# Nanobody mutants against a GNAT family acetyltransferase

The surface covered by this nanobody combined several short stretches of helix with neighbouring strands and loops, and mixed charged, polar and hydrophobic side chains. It belonged to an N-acetylglutamate synthase-like GNAT family acetyltransferase from Actinomycetes.

Target sequence: MGERLVLRRAAGTDVPAIQALVRAAYAPYVERIGREPAPMHADYPSAVLAGNAIVAQHEARIVGVLVCEPINGSLHIENVAVHPDAQGLGVGSALLAHAETLAVSLRLPEIRLYTNARMTENLAYYPRRGFTEVDRRVEDGFDRVFFVRRVEGPQ

Starting nanobody, a VHH of 118 residues: QVQLQESGGGLVQPGGSLRLSCAASGFTFSDRIMSWVRQAPGEGREWVSSISSSGDSTYYADSVKGRFTIARDNVKNTLYLLMDSLKSDDTAVYYCARARFIFYRGSWGQGTQVTVSS

Computed backbone of the complex, before any changes:
């Protein structure tokens, strides 16, 4: 009961907790990247109002967030963040599994995302989750690595 | 065609106030969540504030909360940002946008420059 991870759609009242979670999750990367990563400045209220944000809740605390939406026939994961204090609870895996379920329900054939090249943990993580690197480029002054994964399911 | 025209920027002293406006056309303004986003020299774009389609819900970045007020007029298709207690850190080009989590995937106007200096 108290160790249960619950995924749900974010409500407007969750916005402050989401912003705090994102600040905690990305703070260690600021020095490595040389500036605040783009997710620290993104528009979480708009994602919540549009129904595009899912939170992971553990013991009444928001410990993860997934922001995703369909773009041009693919499901784009715009952010997935896990609170540093919630490592080892399977939060990242649960959020990615939710994104896959959503892509299947929307009949979208692939999931797309990018990460900063200096977030080397992610560069190892996403291939283990079946993603394939398809591009690298500089956007908005960030060195970004782009990944795609095919979605298998009823068509 | 979506068009967004920002105005009302200028040079102000610290502690001063400005009112930004954004005239919107080419889409149904009253159906869209709208945002203000800013870009300081040498930085990426930063979300500032968002407002629901009705205007009933407003949200602010921590850096501007209590100092800035977002508003909309759905009759005039106009978005506003009232900025009070301006600081040098508020110096940036300010853009209005149809709200998107990832700013650069939407349509952008020219922006309006706000400069806060003594």
């Amino acid at each position: 009961m108290g160790e249960r991870l619950v995924l749900r759609r974010a409500a407007g009242t969750d916005v402050p907790a989401i912003q705090a979670l994102v600040r905690a999750a990305y703070a260690p990367y600021v020095e490595r990247i040389g500036r605040e990563p783009a997710p620290m400045h993104a528009d979480y209220p708009s994602a919540v109002l549009a129904g595009n944000a899912i939170v992971a809740q553990h013991e009444a605390r928001i410990v993860g967030v997934l922001v995703c939406e369909p773009i041009n026939g693919s499901l784009h994961i715009e952010n997935v963040a896990v609170h540093p204090d919630a490592q080892g609870l399977g939060v990242g895996s649960a959020l990615l599994a939710h994104a896959e379920t959503l892509a299947v329900s929307l009949r979208l054939p692939e999931i797309r995302l990018y990460t900063n090249a200096r977030m080397t943990e992610n560069l190892a993580y996403y291939p283990r989750r079946g993603f394939t690197e398809v591009d690298r480029r500089v956007e908005d002054g960030f060195d970004r690595v782009f990944f795609v994964r095919r979605v298998e399911g009823p068509q | 065609q979506v068009q967004l025209q920002e105005s009302g920027g200028g040079l102000v002293q610290p502690g001063g106030s400005l009112r930004l406006s954004c005239a919107a056309s080419g889409f149904t303004f009253s159906d869209r969540i709208m945002s203000w986003v800013r870009q300081a020299p040498g930085e990426g774009r930063e979300w500032v504030s968002s407002i629901s389609s009705s205007g009933d819900s407003t949200y602010y970045a921590d850096s501007v909360k209590g100092r800035f007020t977002i508003a909309r007029d759905n009759v005039k298709n106009t978005l506003y940002l009232l900025m009070d207690s301006l600081k040098s850190d508020d110096t940036a080009v300010y853009y209005c946008a149809r709200a998107r989590f990832i700013f650069y995937r939407g349509s952008w106007g020219q922006g309006t420059q706000v400069t806060v200096s003594s």

Every structure and binding effect here was computed, and none was measured. Residues are numbered sequentially along each chain, without an antibody numbering scheme. Each mutant was made from the running best, initially the starting nanobody, and ranked against it.

## A99N

Consider A99N, in the binder's CDR3, which tended to worsen predicted binding. It replaced a methyl group with a larger, polar amide. Neither version could be placed reliably on the target, so contacts could not explain the result.

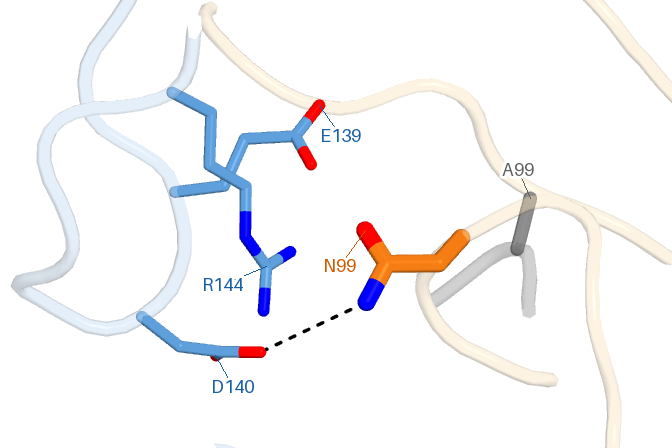
A99N is shown with the old binder laid onto the new pose, the old side chain gray, the new one orange and target residues E139, D140 and R144 blue. Each close-up shows one of several predicted models, with close polar atoms joined by dashes; only those that persist from model to model count as bonds in the text.

## S50N

Swapped into the running best, S50N in CDR2 impaired modelled binding. A small hydroxyl side chain gave way to a bulkier amide, but the binder's placement was uncertain both before and after, and serine stayed.

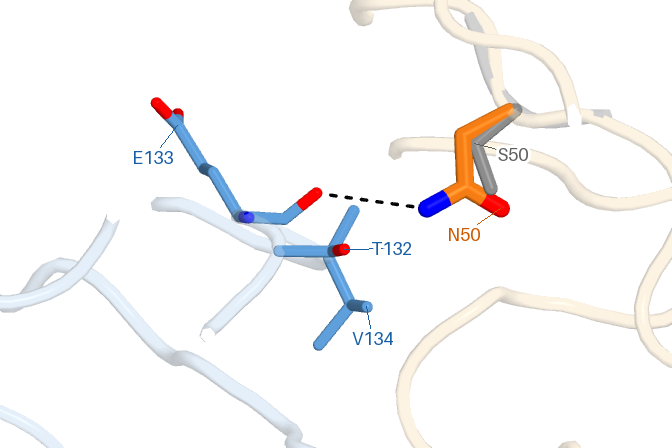
S50N is shown near target T132, E133 and V134, with the old binder laid onto the new pose.

## S35H

Once S35H was introduced in CDR1, the predicted interaction weakened. An imidazole ring needs more room than serine, though without a dependable model of either complex the cause remained open.

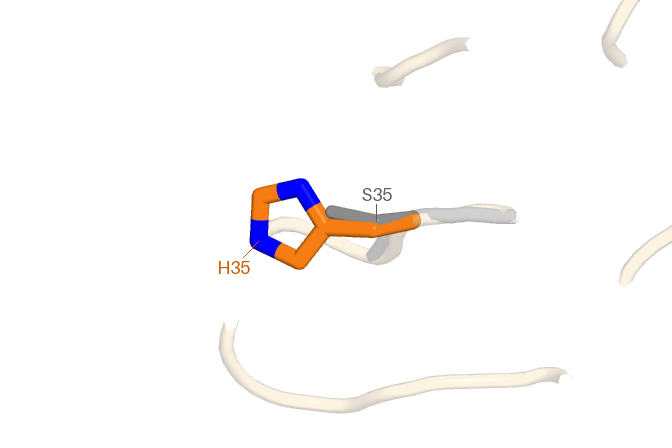
S35H is shown with the old binder laid onto the new pose and no target residue close enough to draw.

## S50E

With S50E, the binder was expected to grip the target less well. Glutamate brought length and negative charge to CDR2, and again there was no trustworthy pose to interpret.

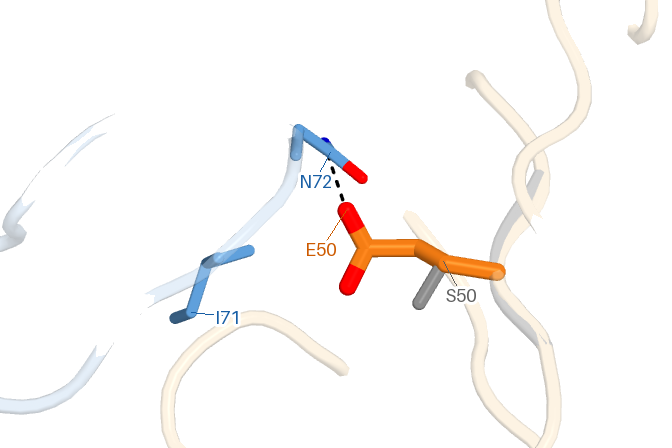
S50E is shown near target I71 and N72, with the old binder laid onto the new pose.

## I33F

Carrying I33F, the nanobody was predicted to be a weaker binder than the running best. An aromatic ring replaced a branched aliphatic side chain in CDR1, and the binding mode stayed unresolved. The starting nanobody remained the running best.

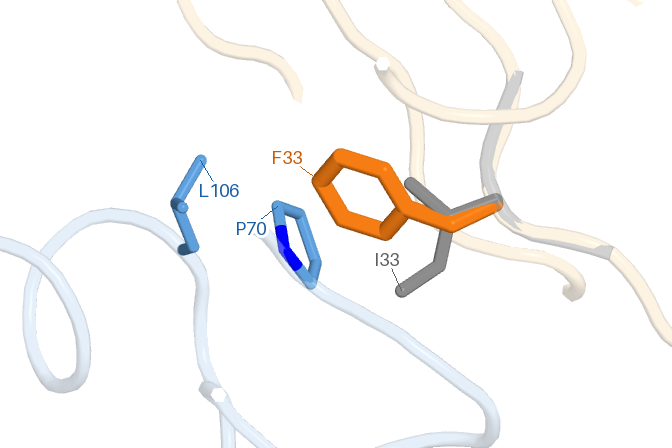
I33F is shown near target P70 and L106, with the old binder laid onto the new pose.

## F103L

F103L, in CDR3, tended to improve predicted binding. The binder, previously without a reliable pose, now settled with L103 grazing target H41 and D43. Such light contact hardly explained the gain, so removing the bulky ring may have mattered more than anything leucine touched. This mutant became the running best.

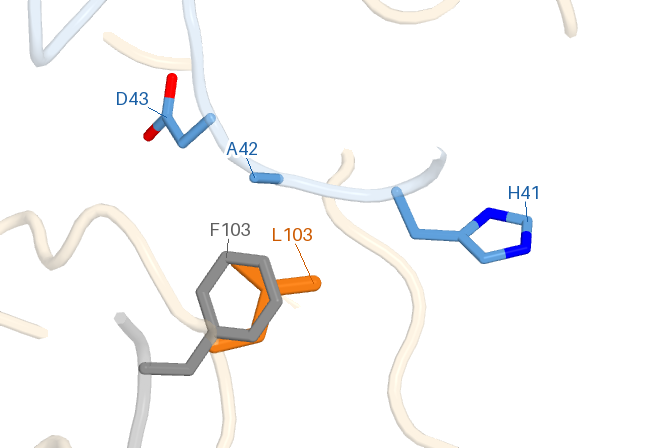
F103L is shown beside target H41, A42 and D43.

## A99T

Swapped into the running best, A99T severely impaired modelled binding. The alanine had brushed target D43 and S46, whereas the threonine mutant could no longer be placed with confidence. Since asparagine had also fared worse, this CDR3 position probably had little room for a larger, polar group. Alanine stayed.

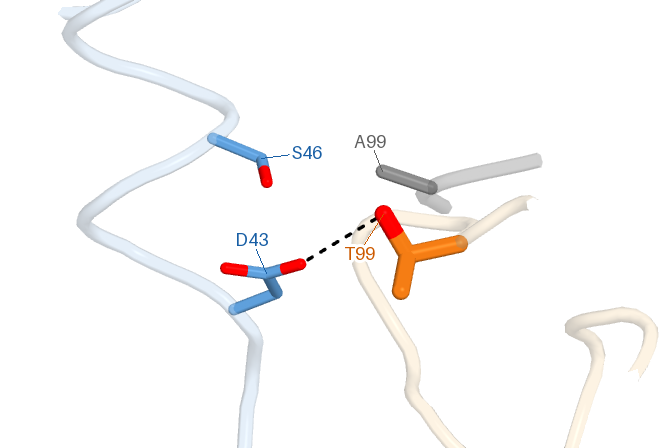
A99T is shown beside target D43 and S46.

## S50T

Once S50T was introduced, the predicted interaction strengthened greatly. The CDR2 serine had hydrogen-bonded to target D43 and S46. Threonine kept the bond to D43 and nestled against target P45 and S46. It plausibly offered a short-reach hydroxyl plus a space-filling methyl, a combination that asparagine and glutamate lacked.

Elsewhere, binder Y104 lost its hydrogen bond and packing with target R144, and binder R105 came away from target Y114. Despite these losses, the mutation was carried forward alongside F103L.

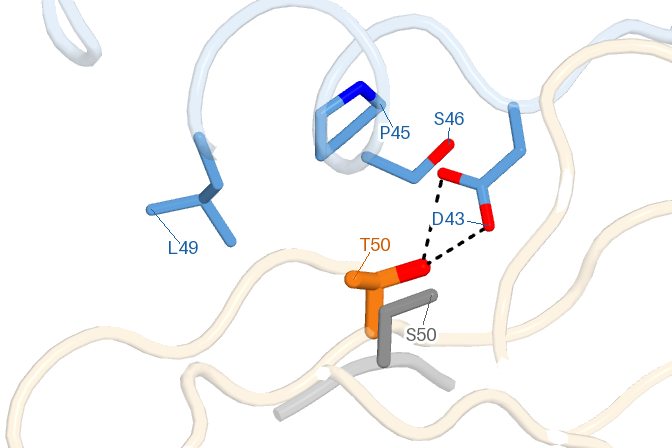
S50T is shown beside target D43, P45, S46 and L49.

## R105M

With R105M, the binder was expected to grip the target far less well. This CDR3 arginine had formed a salt bridge with target E78, and the methionine mutant had no dependable pose. Methionine is long but uncharged, which suggested that the charge pairing helped to position the loop. Arginine was retained.

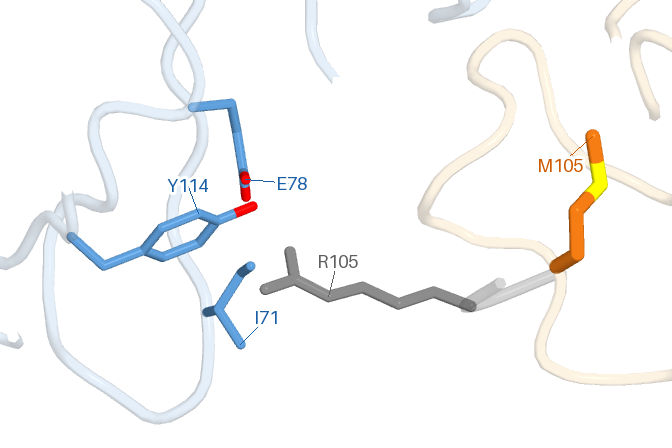
R105M is shown near target I71, E78 and Y114, with the mutant laid onto the earlier design's pose.

## R100G

Carrying R100G, the nanobody was predicted to bind more weakly than the running best. The arginine had only skimmed target D43 and S46, and glycine kept a faint contact with S46. Binder Y59 lost its contact with target G12, while binder W47 gained a backbone hydrogen bond with target H41 and packing against A42. These mixed changes did not clearly explain the decline, though glycine may have made CDR3 too flexible. The mutation was dropped.

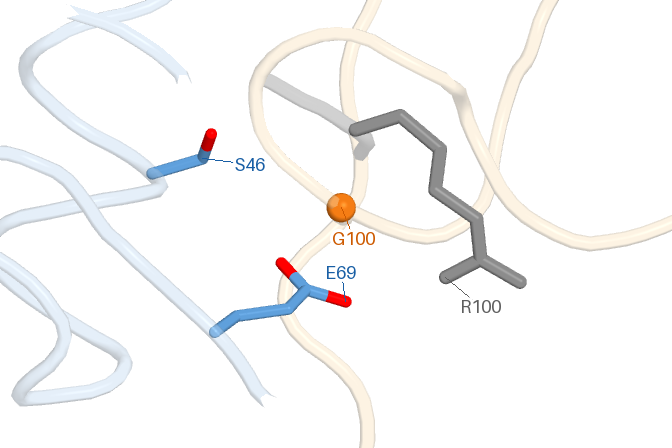
R100G is shown beside target S46 and E69.

## I102N

The CDR3 mutation I102N tended to improve computed binding. Isoleucine had made only glancing contact with target E78 and Y114, whereas asparagine hydrogen-bonded to both. An amide probably suited that carboxylate and hydroxyl better than a hydrocarbon did.

Binder R100 also gained a salt bridge with target E69, and binder W47 gained a backbone hydrogen bond with target H41 and packing against A42. Binder S35 lost its hydrogen bond to target D43, and binder S52 its contact with target L49. This mutant became the running best.

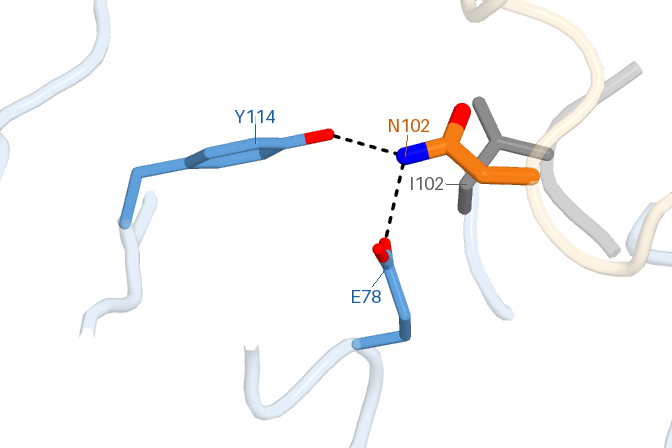
I102N is shown beside target E78 and Y114.

## F101K

Swapped into the running best, F101K impaired predicted binding. The CDR3 phenylalanine had lain among target A42, D43, Y44, A47, V67, E78 and N79, with its backbone hydrogen-bonded to the backbone of D43 and to S46. Lysine made no lasting contact, and the pose shifted, perhaps because this partly hydrophobic pocket accommodated a charge poorly.

Binder I33, S35 and S52 picked up contacts, but binder N102 lost its bonds to target E78 and Y114, and binder L103 left target A42. Phenylalanine stayed.

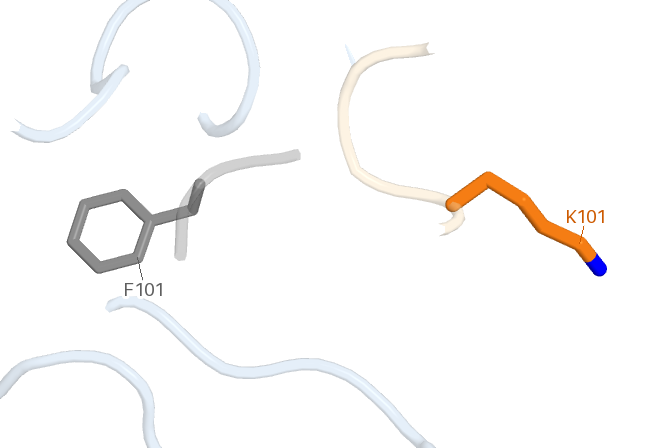
F101K is shown with the old binder laid onto the new pose and no target residue close enough to draw.

## F101L

Once F101L was introduced, the modelled interaction persisted at about the same strength. Leucine kept the backbone hydrogen bonds and still lay against target A42, Y44, A47, V67 and E78, suggesting that the pocket did not require a ring. Binder S52 gained contact with target L49, while binder D62 lost its salt bridge with target R23. The running best was unchanged.

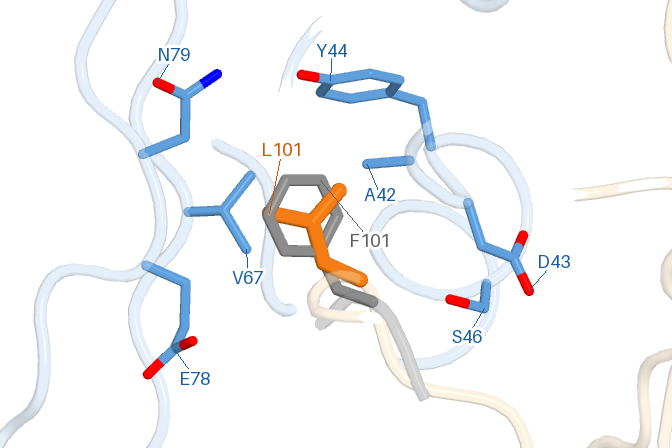
F101L is shown among target A42, D43, Y44, S46, V67, E78 and N79.

## F101I

With F101I, the binder was expected to grip the target about as well as before. Isoleucine preserved the backbone bonds and fitted against target D43, Y44, A47, V67 and E78, so branching near the backbone seemed tolerable. As with leucine, binder S52 gained its contact and binder D62 lost its salt bridge. The mutation was not adopted.

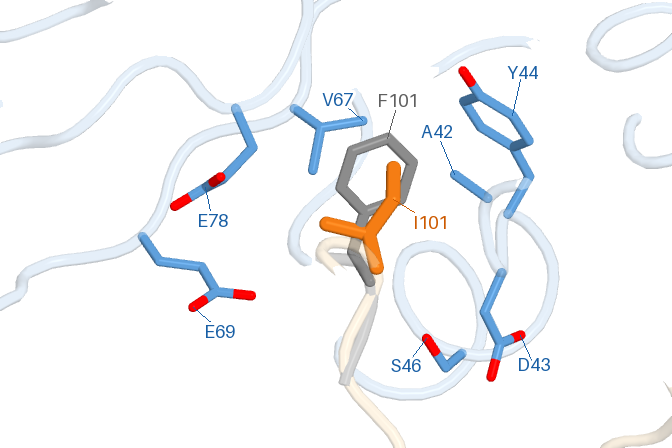
F101I is shown among target A42, D43, Y44, S46, V67, E69 and E78.

## L103W

Carrying L103W, the nanobody was predicted to be a much weaker binder than the running best. Leucine had rested on target A42, whereas tryptophan leaned on D43. Binder W47 lost its contact with target A42, binder R100 its salt bridge with target E69, and binder F101 its backbone bond to target S46, although binder S35 and S52 regained contacts. Both phenylalanine and tryptophan had now trailed leucine, suggesting that a large ring here disturbed the surrounding interface. Leucine was kept.

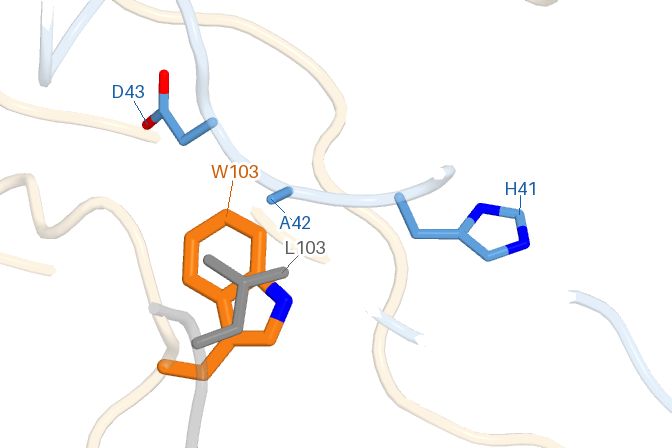
L103W is shown beside target H41, A42 and D43.

## T50I

Consider T50I, which tended to worsen predicted binding sharply. Isoleucine touched target D43 and P45 but gave up threonine's hydrogen bond to D43 and its contact with S46. Binder W47 also lost its hydrogen bonds to target H41 and D43 and its packing against A42. Both side chains branch in the same place, so the missing hydroxyl, the added bulk or both were the likely cause. Threonine stayed.

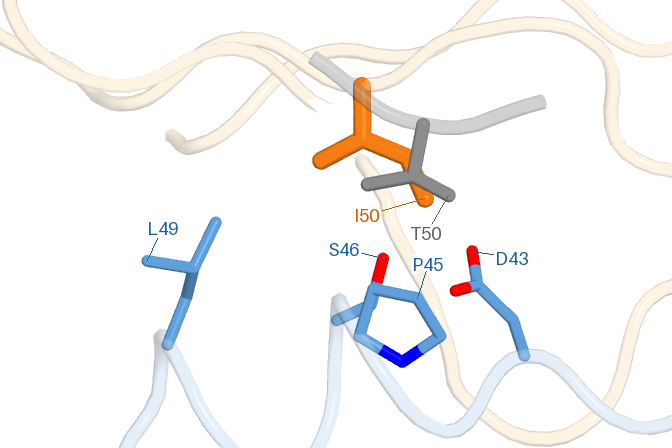
T50I is shown beside target D43, P45, S46 and L49.

## F101W

Swapped into the running best, F101W did not appreciably alter modelled binding. Tryptophan kept the backbone bonds and most of phenylalanine's neighbours, and also reached target P39. Binder N102 lost its hydrogen bond to target E78, which may have offset the added contact. The running best stood.

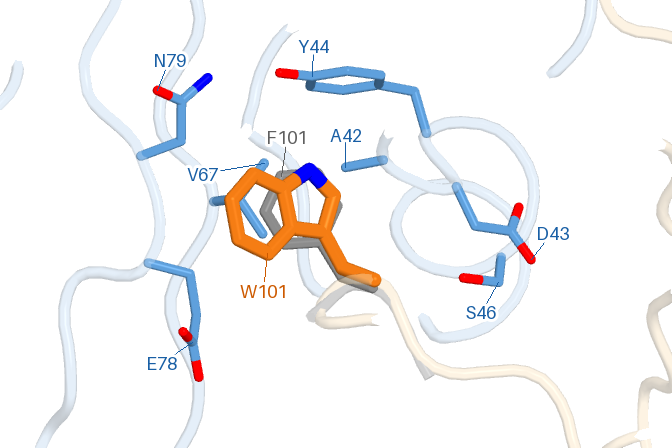
F101W is shown among target A42, D43, Y44, S46, V67, E78 and N79.

## F101Y

Once F101Y was introduced, the predicted interaction remained much the same. Tyrosine occupied the same pocket, kept the backbone bonds and added hydrogen bonds to target Y44 and N79. Binder R100 also gained a backbone bond to target S46. The new bonds may only have repaid the cost of taking a hydroxyl out of water, and phenylalanine was retained.

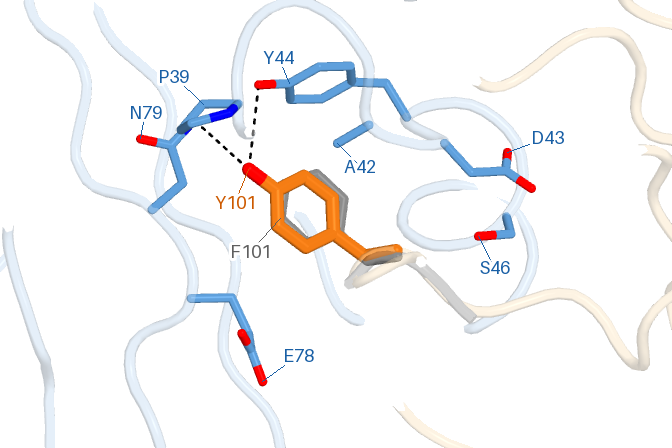
F101Y is shown among target P39, A42, D43, Y44, S46, E78 and N79.

## The overall best and what the predictions favored

The overall best carried S50T, I102N and F103L, and was predicted to bind far better than the starting nanobody, with a confidently modelled interface.

Its sequence: QVQLQESGGGLVQPGGSLRLSCAASGFTFSDRIMSWVRQAPGEGREWVSTISSSGDSTYYADSVKGRFTIARDNVKNTLYLLMDSLKSDDTAVYYCARARFNLYRGSWGQGTQVTVSS

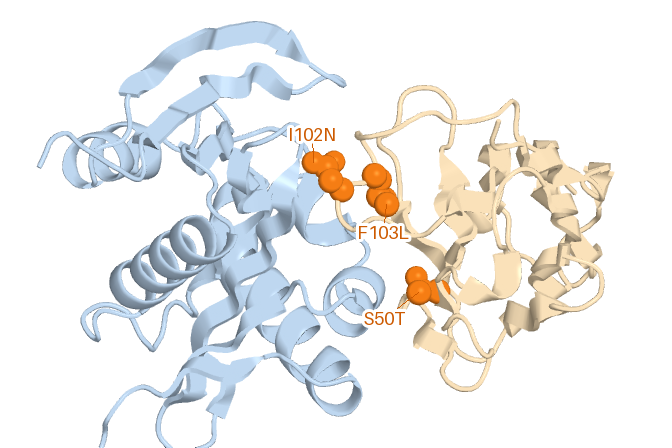
The whole final complex is shown with the target pale blue, the binder pale orange and the side chains changed by S50T, I102N and F103L as orange spheres.

The predictions favored a binder that gathered around target residues H41 to A47 while CDR3 reached across to the strands. On one side, binder W47 and T50 both hydrogen-bonded to target D43. On the other, binder R100 and R105 paired with target E69 and E78. Further contacts came from binder I33 and Y59 against target L49, binder Y104 against target D140 and F142, and framework E46 and D62 with target H41 and R23, respectively.

Among the side chains tried, the models preferred threonine's compact hydroxyl and methyl at binder position 50, a small alanine at 99, and arginines at 100 and 105. Position 101 called for a sizeable, largely hydrophobic residue, with phenylalanine, leucine, isoleucine, tryptophan and tyrosine about equal. Position 102 favored an amide able to bond to target E78 and Y114, and position 103 a moderately sized aliphatic group.

The predictions argued against lysine at 101, large rings at 103, larger polar groups at 99, isoleucine at 50, glycine at 100 and loss of the charge at 105. They also disfavored phenylalanine at 33, histidine at 35, and asparagine or glutamate at 50, although these were tested only in a binder whose pose was uncertain.